# Design review: a nanobody against an HPt domain-containing protein

The starting design is a 116-residue nanobody (VHH) whose three CDR loops lie against a helical surface of its target, an HPt domain-containing protein.

Target sequence: MSKDPDPTPEATALEPCKLTVLADELGDSTPALRFLSTYLSMLPDRMLRISNALCRHDVDASIDAILSLKVSSAMVGALETEDQCRAIELMIREDHFDSAVEAFPALQNSTDRCFAAGPQLLGKARESLCQSRIPRTT

Starting design: EVQLQASGGGLVQAGGSLRLSCAASRSISSLDHMGWYRQAPGKQRELVASIFSGGGTYYPDSVKGRFAISRDNAENTVYLQMNSLKPEDTAVYYCNTIDDDFEEFWGQGTQVTVSS

Computed backbone of the complex, before any changes:
């Protein structure tokens, strides 16, 4: 039963079950949704940090930036983004910066899909995670 | 609760521009997400632009480069600038928000008609 029209985003961009696990660990769904919201808000700055560090061939800055995105992506269920961060991390550690720069557009596309999926998941995840909180009588 | 009021639709020739406005009943700086959706006759509603509280924006490929979402916190208004309009852009356009308690609210639609 749909509450409003329900656009269909990419199914694997944000895995809802990871948010459920996060909500269980935090003891409340609202902080989990806040974490996802913050993740989406910070994506542009995080992507800029990665791009700049890769362009400078700065190993330490690149690792710091890519790990920040990798870990947060895993927590919110952005599994494709996490996998691509892992691949770029390996390229940086092997001093293969040309390969890492070449892989960056695919990472950008993956984060774009997170933006596309995010708004609906925030609403749908709230319904899945805490349906008793907001009764609906339509 | 957030009330949204969309305006700015109308009839325009292909290649033309329109600017849609979505006024919110409370401060938009406290809203997690504001978005524009459209629904053409016989089709499902689709997202065409998003802006998040941190300033991040998203556009699907069908409108990327032609549409721009922005916000004016002082006026509690989100805008959708639509350039290089095509007949395929003809639809009712709706604004939407997700508030800081993760409740979703919709505005009434505004009709955009692009003639060839």
């Amino acid at each position: 039963m749909s509450k409003d029209p329900d656009p269909t985003p990419e199914a694997t961009a944000l895995e809802p079950c990871k948010l459920t696990v996060l909500a269980d660990e935090l003891g409340d769904s609202t902080p989990a949704l806040r974490f996802l919201s913050t993740y989406l808000s910070m994506l542009p700055d995080r992507m800029l940090r990665i791009s700049n560090a890769l362009c400078r061939h700065d190993v330490d800055a690149s690792i710091d930036a890519i790990l920040s995105l990798k870990v947060s992506s895993a927590m919110v269920g952005a599994l494709e983004t996490e996998d691509q961060c892992r691949a770029i991390e390996l390229m940086i550690r092997e001093d293969h910066f040309d390969s890492a720069v070449e892989a960056f557009p695919a990472l950008q596309n993956s984060t774009d899909r997170c933006f596309a999926a995010g708004p609906q998941l925030l609403g749908k995840a709230r319904e899945s995670l805490c349906q008793s909180r907001i009764p609906r009588t339509t | 609760e957030v009330q949204l009021q969309a305006s700015g639709g109308g009839l325009v020739q292909a290649g033309g521009s329109l600017r849609l406005s979505c006024a919110a009943s409370r401060s938009i700086s406290s809203l997690d997400h504001m978005g524009w959706y459209r629904q053409a006759p016989g089709k499902q509603r689709e997202l065409v632009a998003s802006i998040f509280s941190g300033g991040g924006t998203y556009y699907p490929d069908s409108v990327k480069g032609r549409f721009a979402i922005s916000r004016d916190n002082a006026e509690n208004t989100v805008y959708l600038q639509m350039n290089s309009l095509k007949p395929e852009d003809t639809a009712v356009y709706y604004c939407n928000t997700i508030d800081d308690d993760f409740e979703e609210f919709w505005g009434q639609g505004t009709q955009v008609t692009v003639s060839s």

Residues are numbered sequentially along each chain, not by an antibody scheme. All structures here are models, and the effects on binding are estimated from them without any experimental test.

In the binder's CDR1, Asp32 hydrogen-bonds to target Ser37, and His33 rests on target Pro119. In CDR2, Phe52 sits against target Leu40, Phe115 and Pro119, while Tyr58 lies across target Asp112, Phe115 and Ala116. The binder's framework Lys64 forms a salt bridge with that same Asp112. In CDR3, Ile98 meets target Pro119 and Leu122, and Asp100 makes a backbone hydrogen bond to target Arg34. Binder Phe102 sits among target Leu33, Arg34, Ser37 and Leu122, with a backbone hydrogen bond to target Arg126.

Every mutation is in the binder. Each variant is made from and compared with the current lead, which is initially the starting design.

## Gly54Pro

Gly54 in CDR2 only grazes target Ser41. With proline engineered here, the target is predicted to find the binder a probably looser partner, and the mutation is set aside. The variant has no reliable pose, but proline's ring may restrict the backbone in a way that suits this loop poorly.

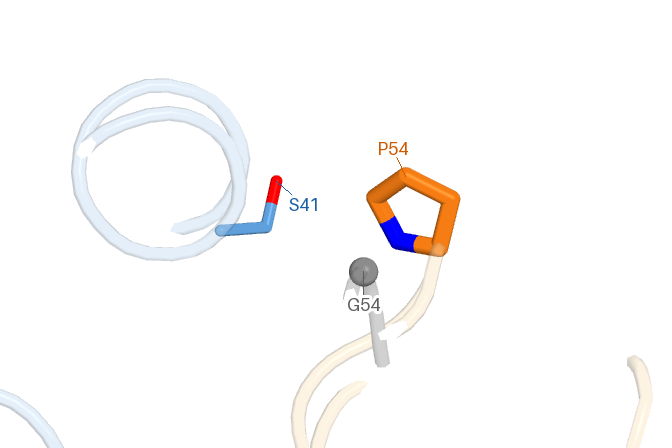
Gly54Pro beside target Ser41, with the old side chain in gray, the new one in orange and target residues in blue. Throughout, dashed lines are the polar contacts of just the one model drawn; the description keeps to bonds found in a majority of the models.

## Phe102Asp

The Phe102 ring contacts target Leu33, Arg34, Ser37 and Leu122. Assuming the binder acquires Phe102Asp, the complex is expected to be less stable, so phenylalanine stays. The aspartate's placement is uncertain. A short, charged side chain presumably cannot cover the leucines as a ring does, even with target arginines nearby.

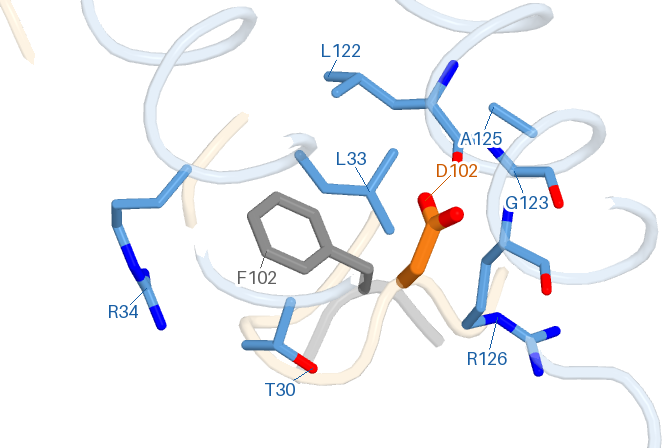
Phe102Asp overlaid on the earlier pose, near target Leu33, Arg34, Leu122 and Arg126.

## Ser53Asp/Tyr58Ser

Ser53 brushes target Ser41, and Tyr58 covers target Asp112, Phe115 and Ala116. The predicted effect of the pair is that binding gets weaker, and neither is kept. No dependable pose emerges. Losing the tyrosine's broad surface is a plausible cause, although the new charge at position 53 could also contribute.

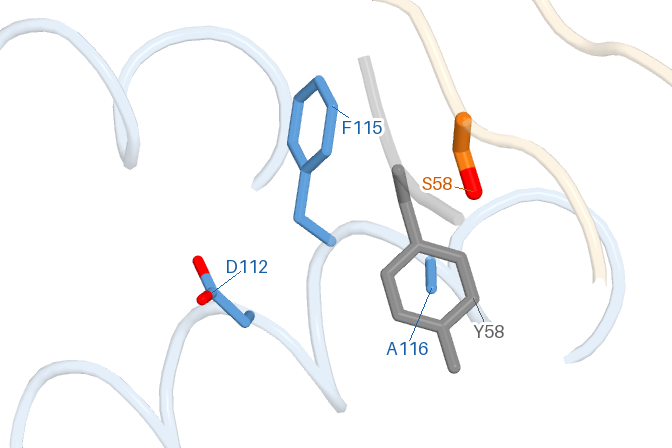
Tyr58Ser with target Asp112, Phe115 and Ala116.

## His33Arg/Gly54Asn

His33 leans on target Pro119, while Gly54 is at the edge of contact with target Ser41. Applied together, these mutations yield a looser binder in the model, and the current lead stands. The new contacts are unresolved, and this variant alone cannot show which mutation is responsible.

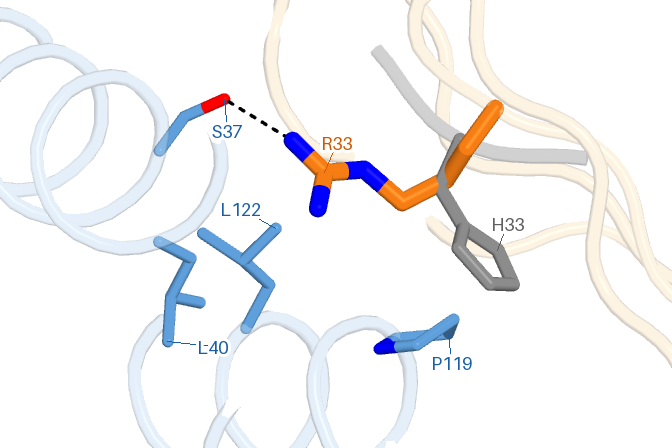
His33Arg with target Ser37, Leu40, Pro119 and Leu122.

## His33Arg

This variant changes only the histidine that rests on target Pro119. If His33Arg is introduced alone, the target is expected to find the binder a looser partner, so histidine is retained. The pose is uncertain, but a long, charged chain may fit against proline less well than a compact ring. His33Arg could therefore account for the preceding result by itself.

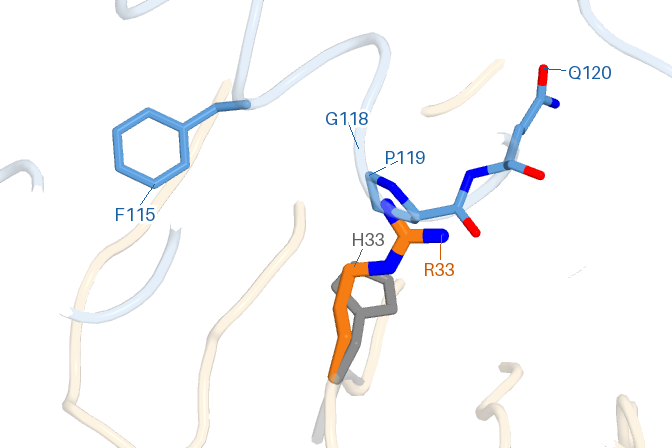
His33Arg superimposed on the earlier pose, near target Phe115, Gly118, Pro119 and Gln120.

## Glu103Gln

Glu103 in CDR3 makes only marginal contact with target Arg126. With glutamine in its place, the complex is computed to be about as stable as before, and the current lead is unchanged. The glutamine cannot be placed with confidence, but the result suggests that the negative charge contributes little in this design.

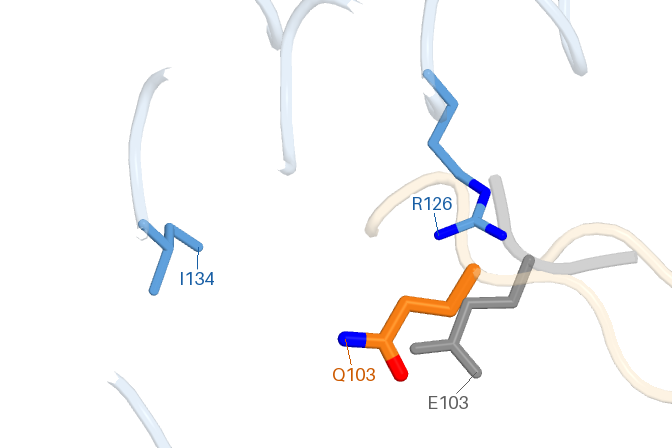
Glu103Gln with target Arg126 and Ile134.

## Phe52Val

Phe52 presses against target Leu40, Phe115 and Pro119. The expected effect of Phe52Val is weaker binding, and it is dropped. No trustworthy pose is available. Valine remains hydrophobic, so the likely problem is that it is too short to span this patch.

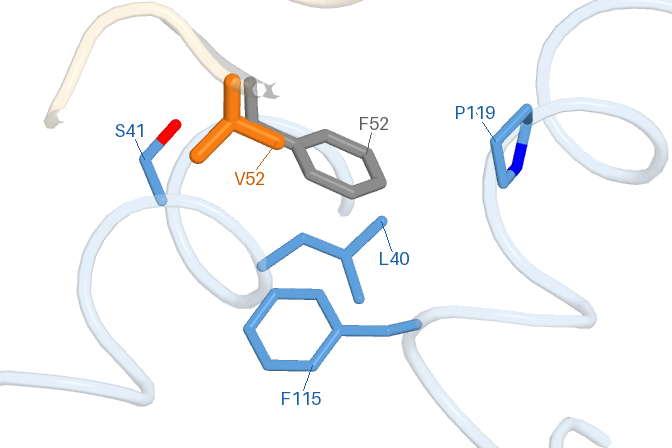
Phe52Val overlaid on the earlier pose, with target Leu40, Ser41, Phe115 and Pro119.

## Thr57Glu/Phe102Asn

Thr57 lightly touches target Phe115, and Phe102 occupies the site between target Leu33 and Leu122. This pair yields a binder predicted to hold the target more loosely, and it is not adopted. The geometry is unclear and the two effects cannot be separated. Still, the result agrees with Phe102Asp in suggesting that small polar residues replace the ring poorly.

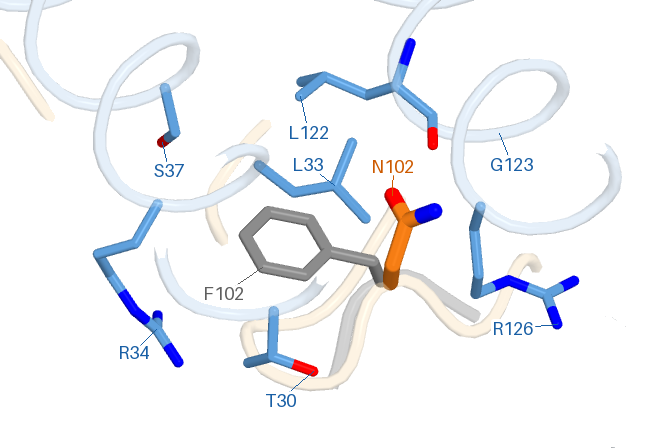
Phe102Asn placed on the earlier pose, among target Leu33, Arg34, Ser37, Leu122 and Arg126.

## Asp100Gly

Asp100 is linked to target Arg34 by a backbone hydrogen bond. If glycine is substituted, the target is predicted to find an essentially unchanged partner, and the current lead keeps its aspartate. Gly100 retains only a glancing contact with Arg34, which suggests that neither the hydrogen bond nor the acidic side chain matters much overall.

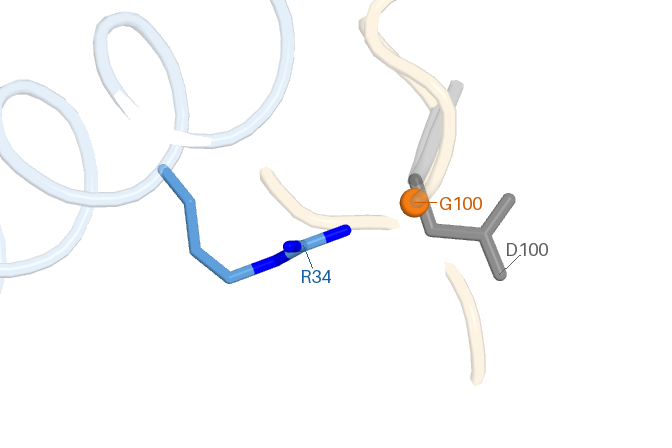
Asp100Gly beside target Arg34.

## His33Tyr/Gly56Ala

His33 contacts target Pro119, and Gly56 skims target Pro44 and Phe115. Assuming the binder takes both mutations, the modelled complex is less stable, so the pair is left behind. Neither new side chain has a reliable position. As with arginine, a larger residue may fit poorly at position 33, but the alanine's share is unknown.

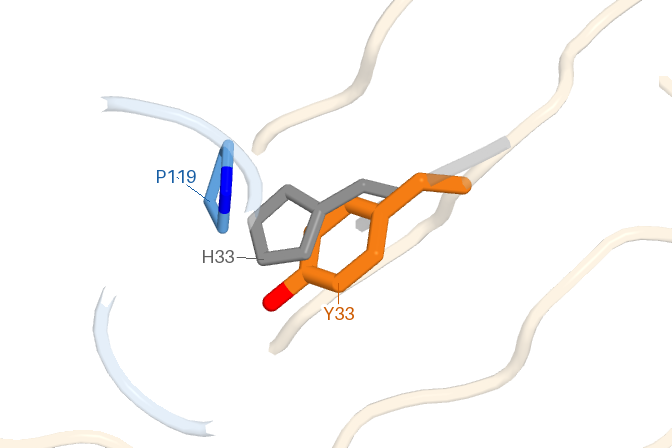
His33Tyr beside target Pro119.

## Phe52Val/Ser53Trp

Phe52 covers target Leu40, Phe115 and Pro119, whereas its neighbor Ser53 scarcely reaches target Ser41. The computed effect is that binding gets weaker, and the current lead remains. The pose is unsettled, but a large ring at position 53 apparently does not make up for removing the one at 52.

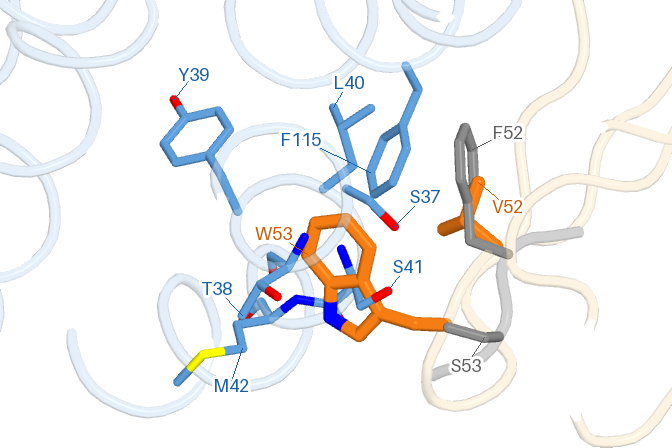
Phe52Val/Ser53Trp overlaid on the earlier pose, near target Ser37, Leu40, Ser41 and Phe115.

## Gly54Asp

Gly54 has no side chain and only just meets target Ser41. Gly54Asp yields a looser binder by prediction and is discarded. The model offers no firm contacts to explain this. One possibility is that the carboxylate loses some surrounding water without gaining a positive partner.

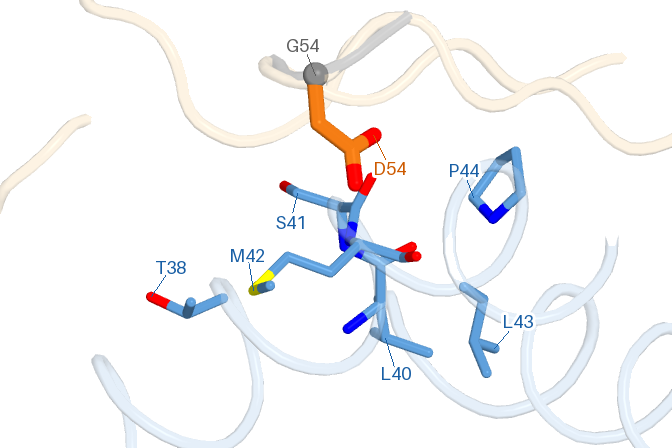
Gly54Asp superimposed on the earlier pose, near target Leu40, Ser41, Met42 and Pro44.

## Asp32Phe/Glu103Leu

Asp32 hydrogen-bonds to target Ser37, and Glu103 lies at the fringe of target Arg126. If both become hydrophobic in this way, the target is expected to find a looser partner, so both acids stay. The new contacts are uncertain. Since position 103 tolerates glutamine, suspicion falls on Phe32, whose side chain cannot make the hydrogen bond, although leucine is untested alone.

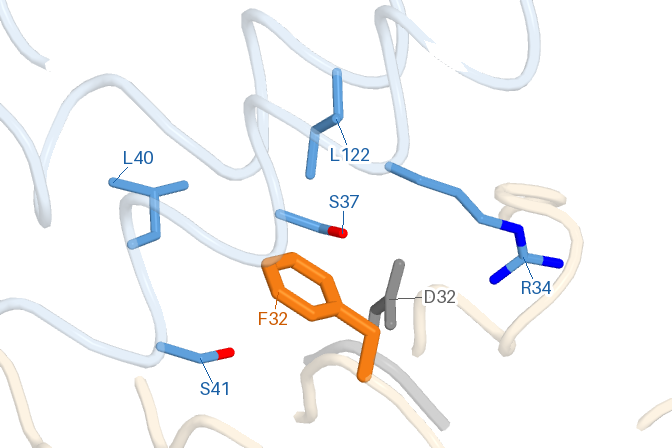
Asp32Phe with target Arg34, Ser37, Leu40, Ser41 and Leu122.

## Phe52Trp/Gly56Ala

Phe52 lies against target Leu40, Phe115 and Pro119, while Gly56 hardly reaches target Pro44 and Phe115. Assuming the binder acquires both mutations, the complex is predicted to be far more stable. This variant becomes the current lead.

The binder shifts on the target. Trp52 keeps target Leu40 and Phe115, leaves Pro119, and reaches Ser41, Gly118 and Leu122. Ala56 settles against target Phe115. Elsewhere, binder Asp32 gains a salt bridge with target Arg34, and binder Phe102 now packs against target Arg126.

The larger indole plausibly bridges the helices more fully, which fits the losses seen with valine. The alanine methyl and the shifted pose may also help, so the gain belongs to the pair.

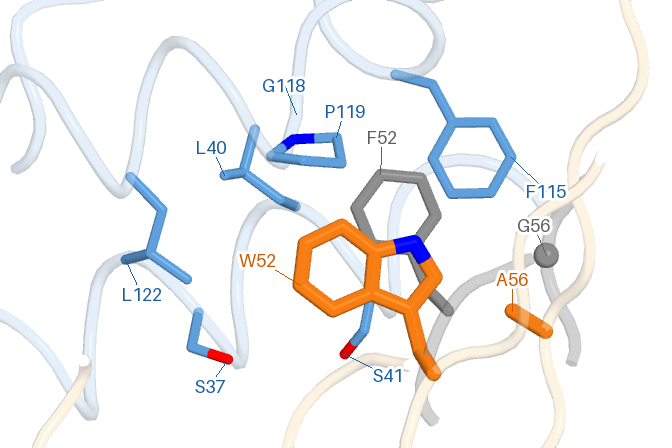
Phe52Trp/Gly56Ala with target Leu40, Ser41, Phe115, Gly118, Pro119 and Leu122.

## Gly54Asn

In the current lead, which now carries Trp52 and Ala56, Gly54 has no consistent contact with the target. The predicted effect of Gly54Asn is that binding gets stronger, and the mutation is carried forward.

Asn54 lies against target Ser41 and hydrogen-bonds to both its side chain and its backbone. Binder Trp52 adds contact with target Ser37, while binder Phe102 gains target Thr30 and gives up its packing against Arg126.

A neutral amide can both donate and accept hydrogen bonds, which may explain why it suits this spot when aspartate and proline do not, although those were tried before the pose shifted. The loss with His33Arg/Gly54Asn is consistent with the arginine being at fault.

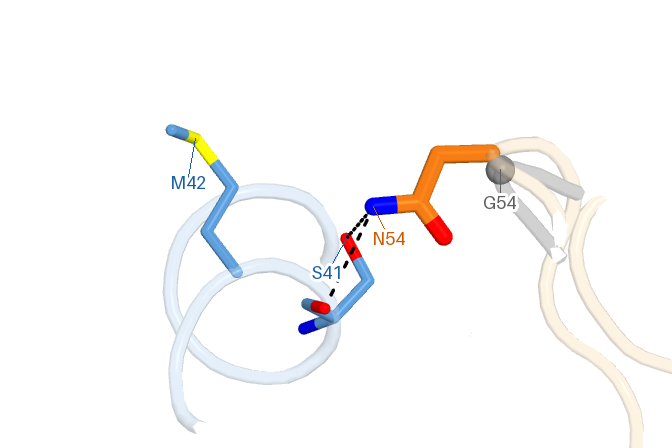
Gly54Asn with target Ser41 and Met42.

## Trp52Phe/Phe102Tyr

Trp52 spans target Ser37, Leu40, Ser41, Phe115, Gly118 and Leu122, and Phe102 contacts target Thr30, Leu33, Arg34, Ser37 and Leu122. Applied to the current lead, this pair yields a far looser binder in the model and is not kept.

Phe52 regains target Pro119 but loses Ser37, Gly118 and Leu122. Tyr102 keeps the old ring's contacts apart from target Thr30. Binder Asn54 also loses its hydrogen bond to the target Ser41 side chain, and binder Ile98 comes away from target Pro119. These changes point toward the smaller ring at position 52, though a cost from the tyrosine hydroxyl cannot be excluded.

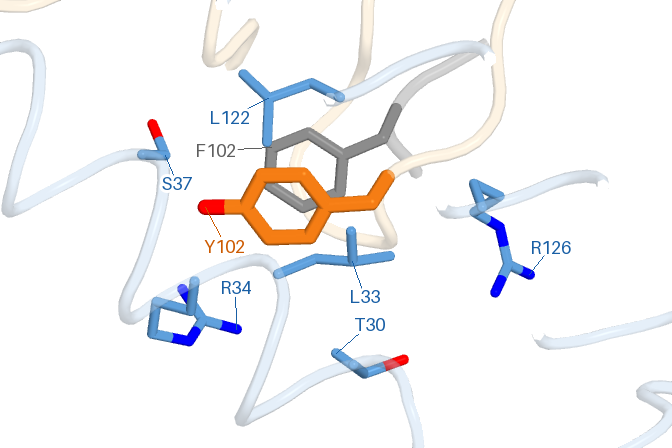
Phe102Tyr with target Thr30, Leu33, Arg34, Ser37, Leu122 and Arg126.

## Ile98Thr

Ile98 in CDR3 rests against target Pro119 and Leu122. If threonine is engineered here, the target is predicted to find the binder a looser partner, so isoleucine stays. Thr98 makes no lasting contact with the target, probably because it is too short and polar for this nonpolar surface.

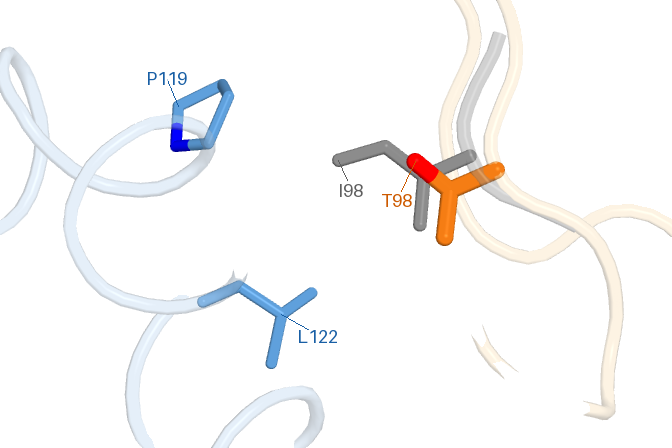
Ile98Thr with target Pro119 and Leu122.

## Phe52Trp/Gly54Asn/Gly56Ala: the final design

The best design overall carries Phe52Trp/Gly54Asn/Gly56Ala, all in CDR2. It is predicted to bind far better than the starting design, and its interface is modelled with confidence.

Final sequence: EVQLQASGGGLVQAGGSLRLSCAASRSISSLDHMGWYRQAPGKQRELVASIWSNGATYYPDSVKGRFAISRDNAENTVYLQMNSLKPEDTAVYYCNTIDDDFEEFWGQGTQVTVSS

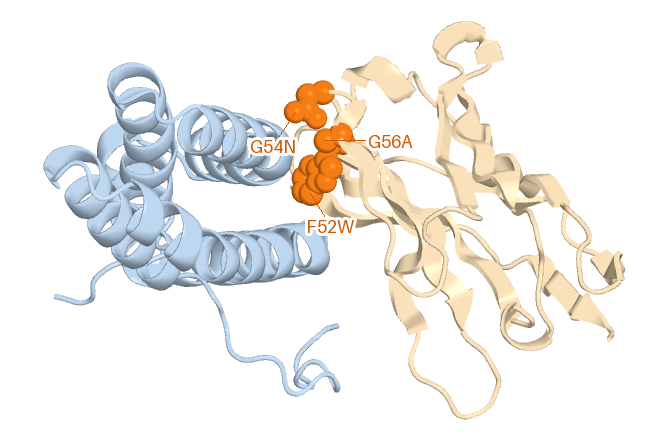
The whole final complex, with the target in pale blue, the binder in pale orange and the side chains that differ from the start as orange spheres.

## What this target wants from a binder

The predictions favor broad nonpolar coverage of the target's helices, supported by well-placed polar groups. In CDR2, that means tryptophan at binder position 52 reaching across target Leu40, Phe115 and Leu122, together with a small alanine at 56, and a neutral asparagine at 54 to hydrogen-bond with target Ser41. In CDR3, they favor phenylalanine at 102 against target Leu33 and Leu122, and isoleucine at 98 against target Pro119 and Leu122.

Binder His33 appears worth keeping, as do Asp32 and Tyr58, although the evidence for those two comes only from paired mutations. Binder positions 100 and 103 look more tolerant, but both were varied only in the starting design, and Glu103 forms a salt bridge with target Arg126 in the final one.

The predictions argue against smaller residues at 52, small polar ones at 98 or 102, bulkier ones at 33, and aspartate or probably proline at 54.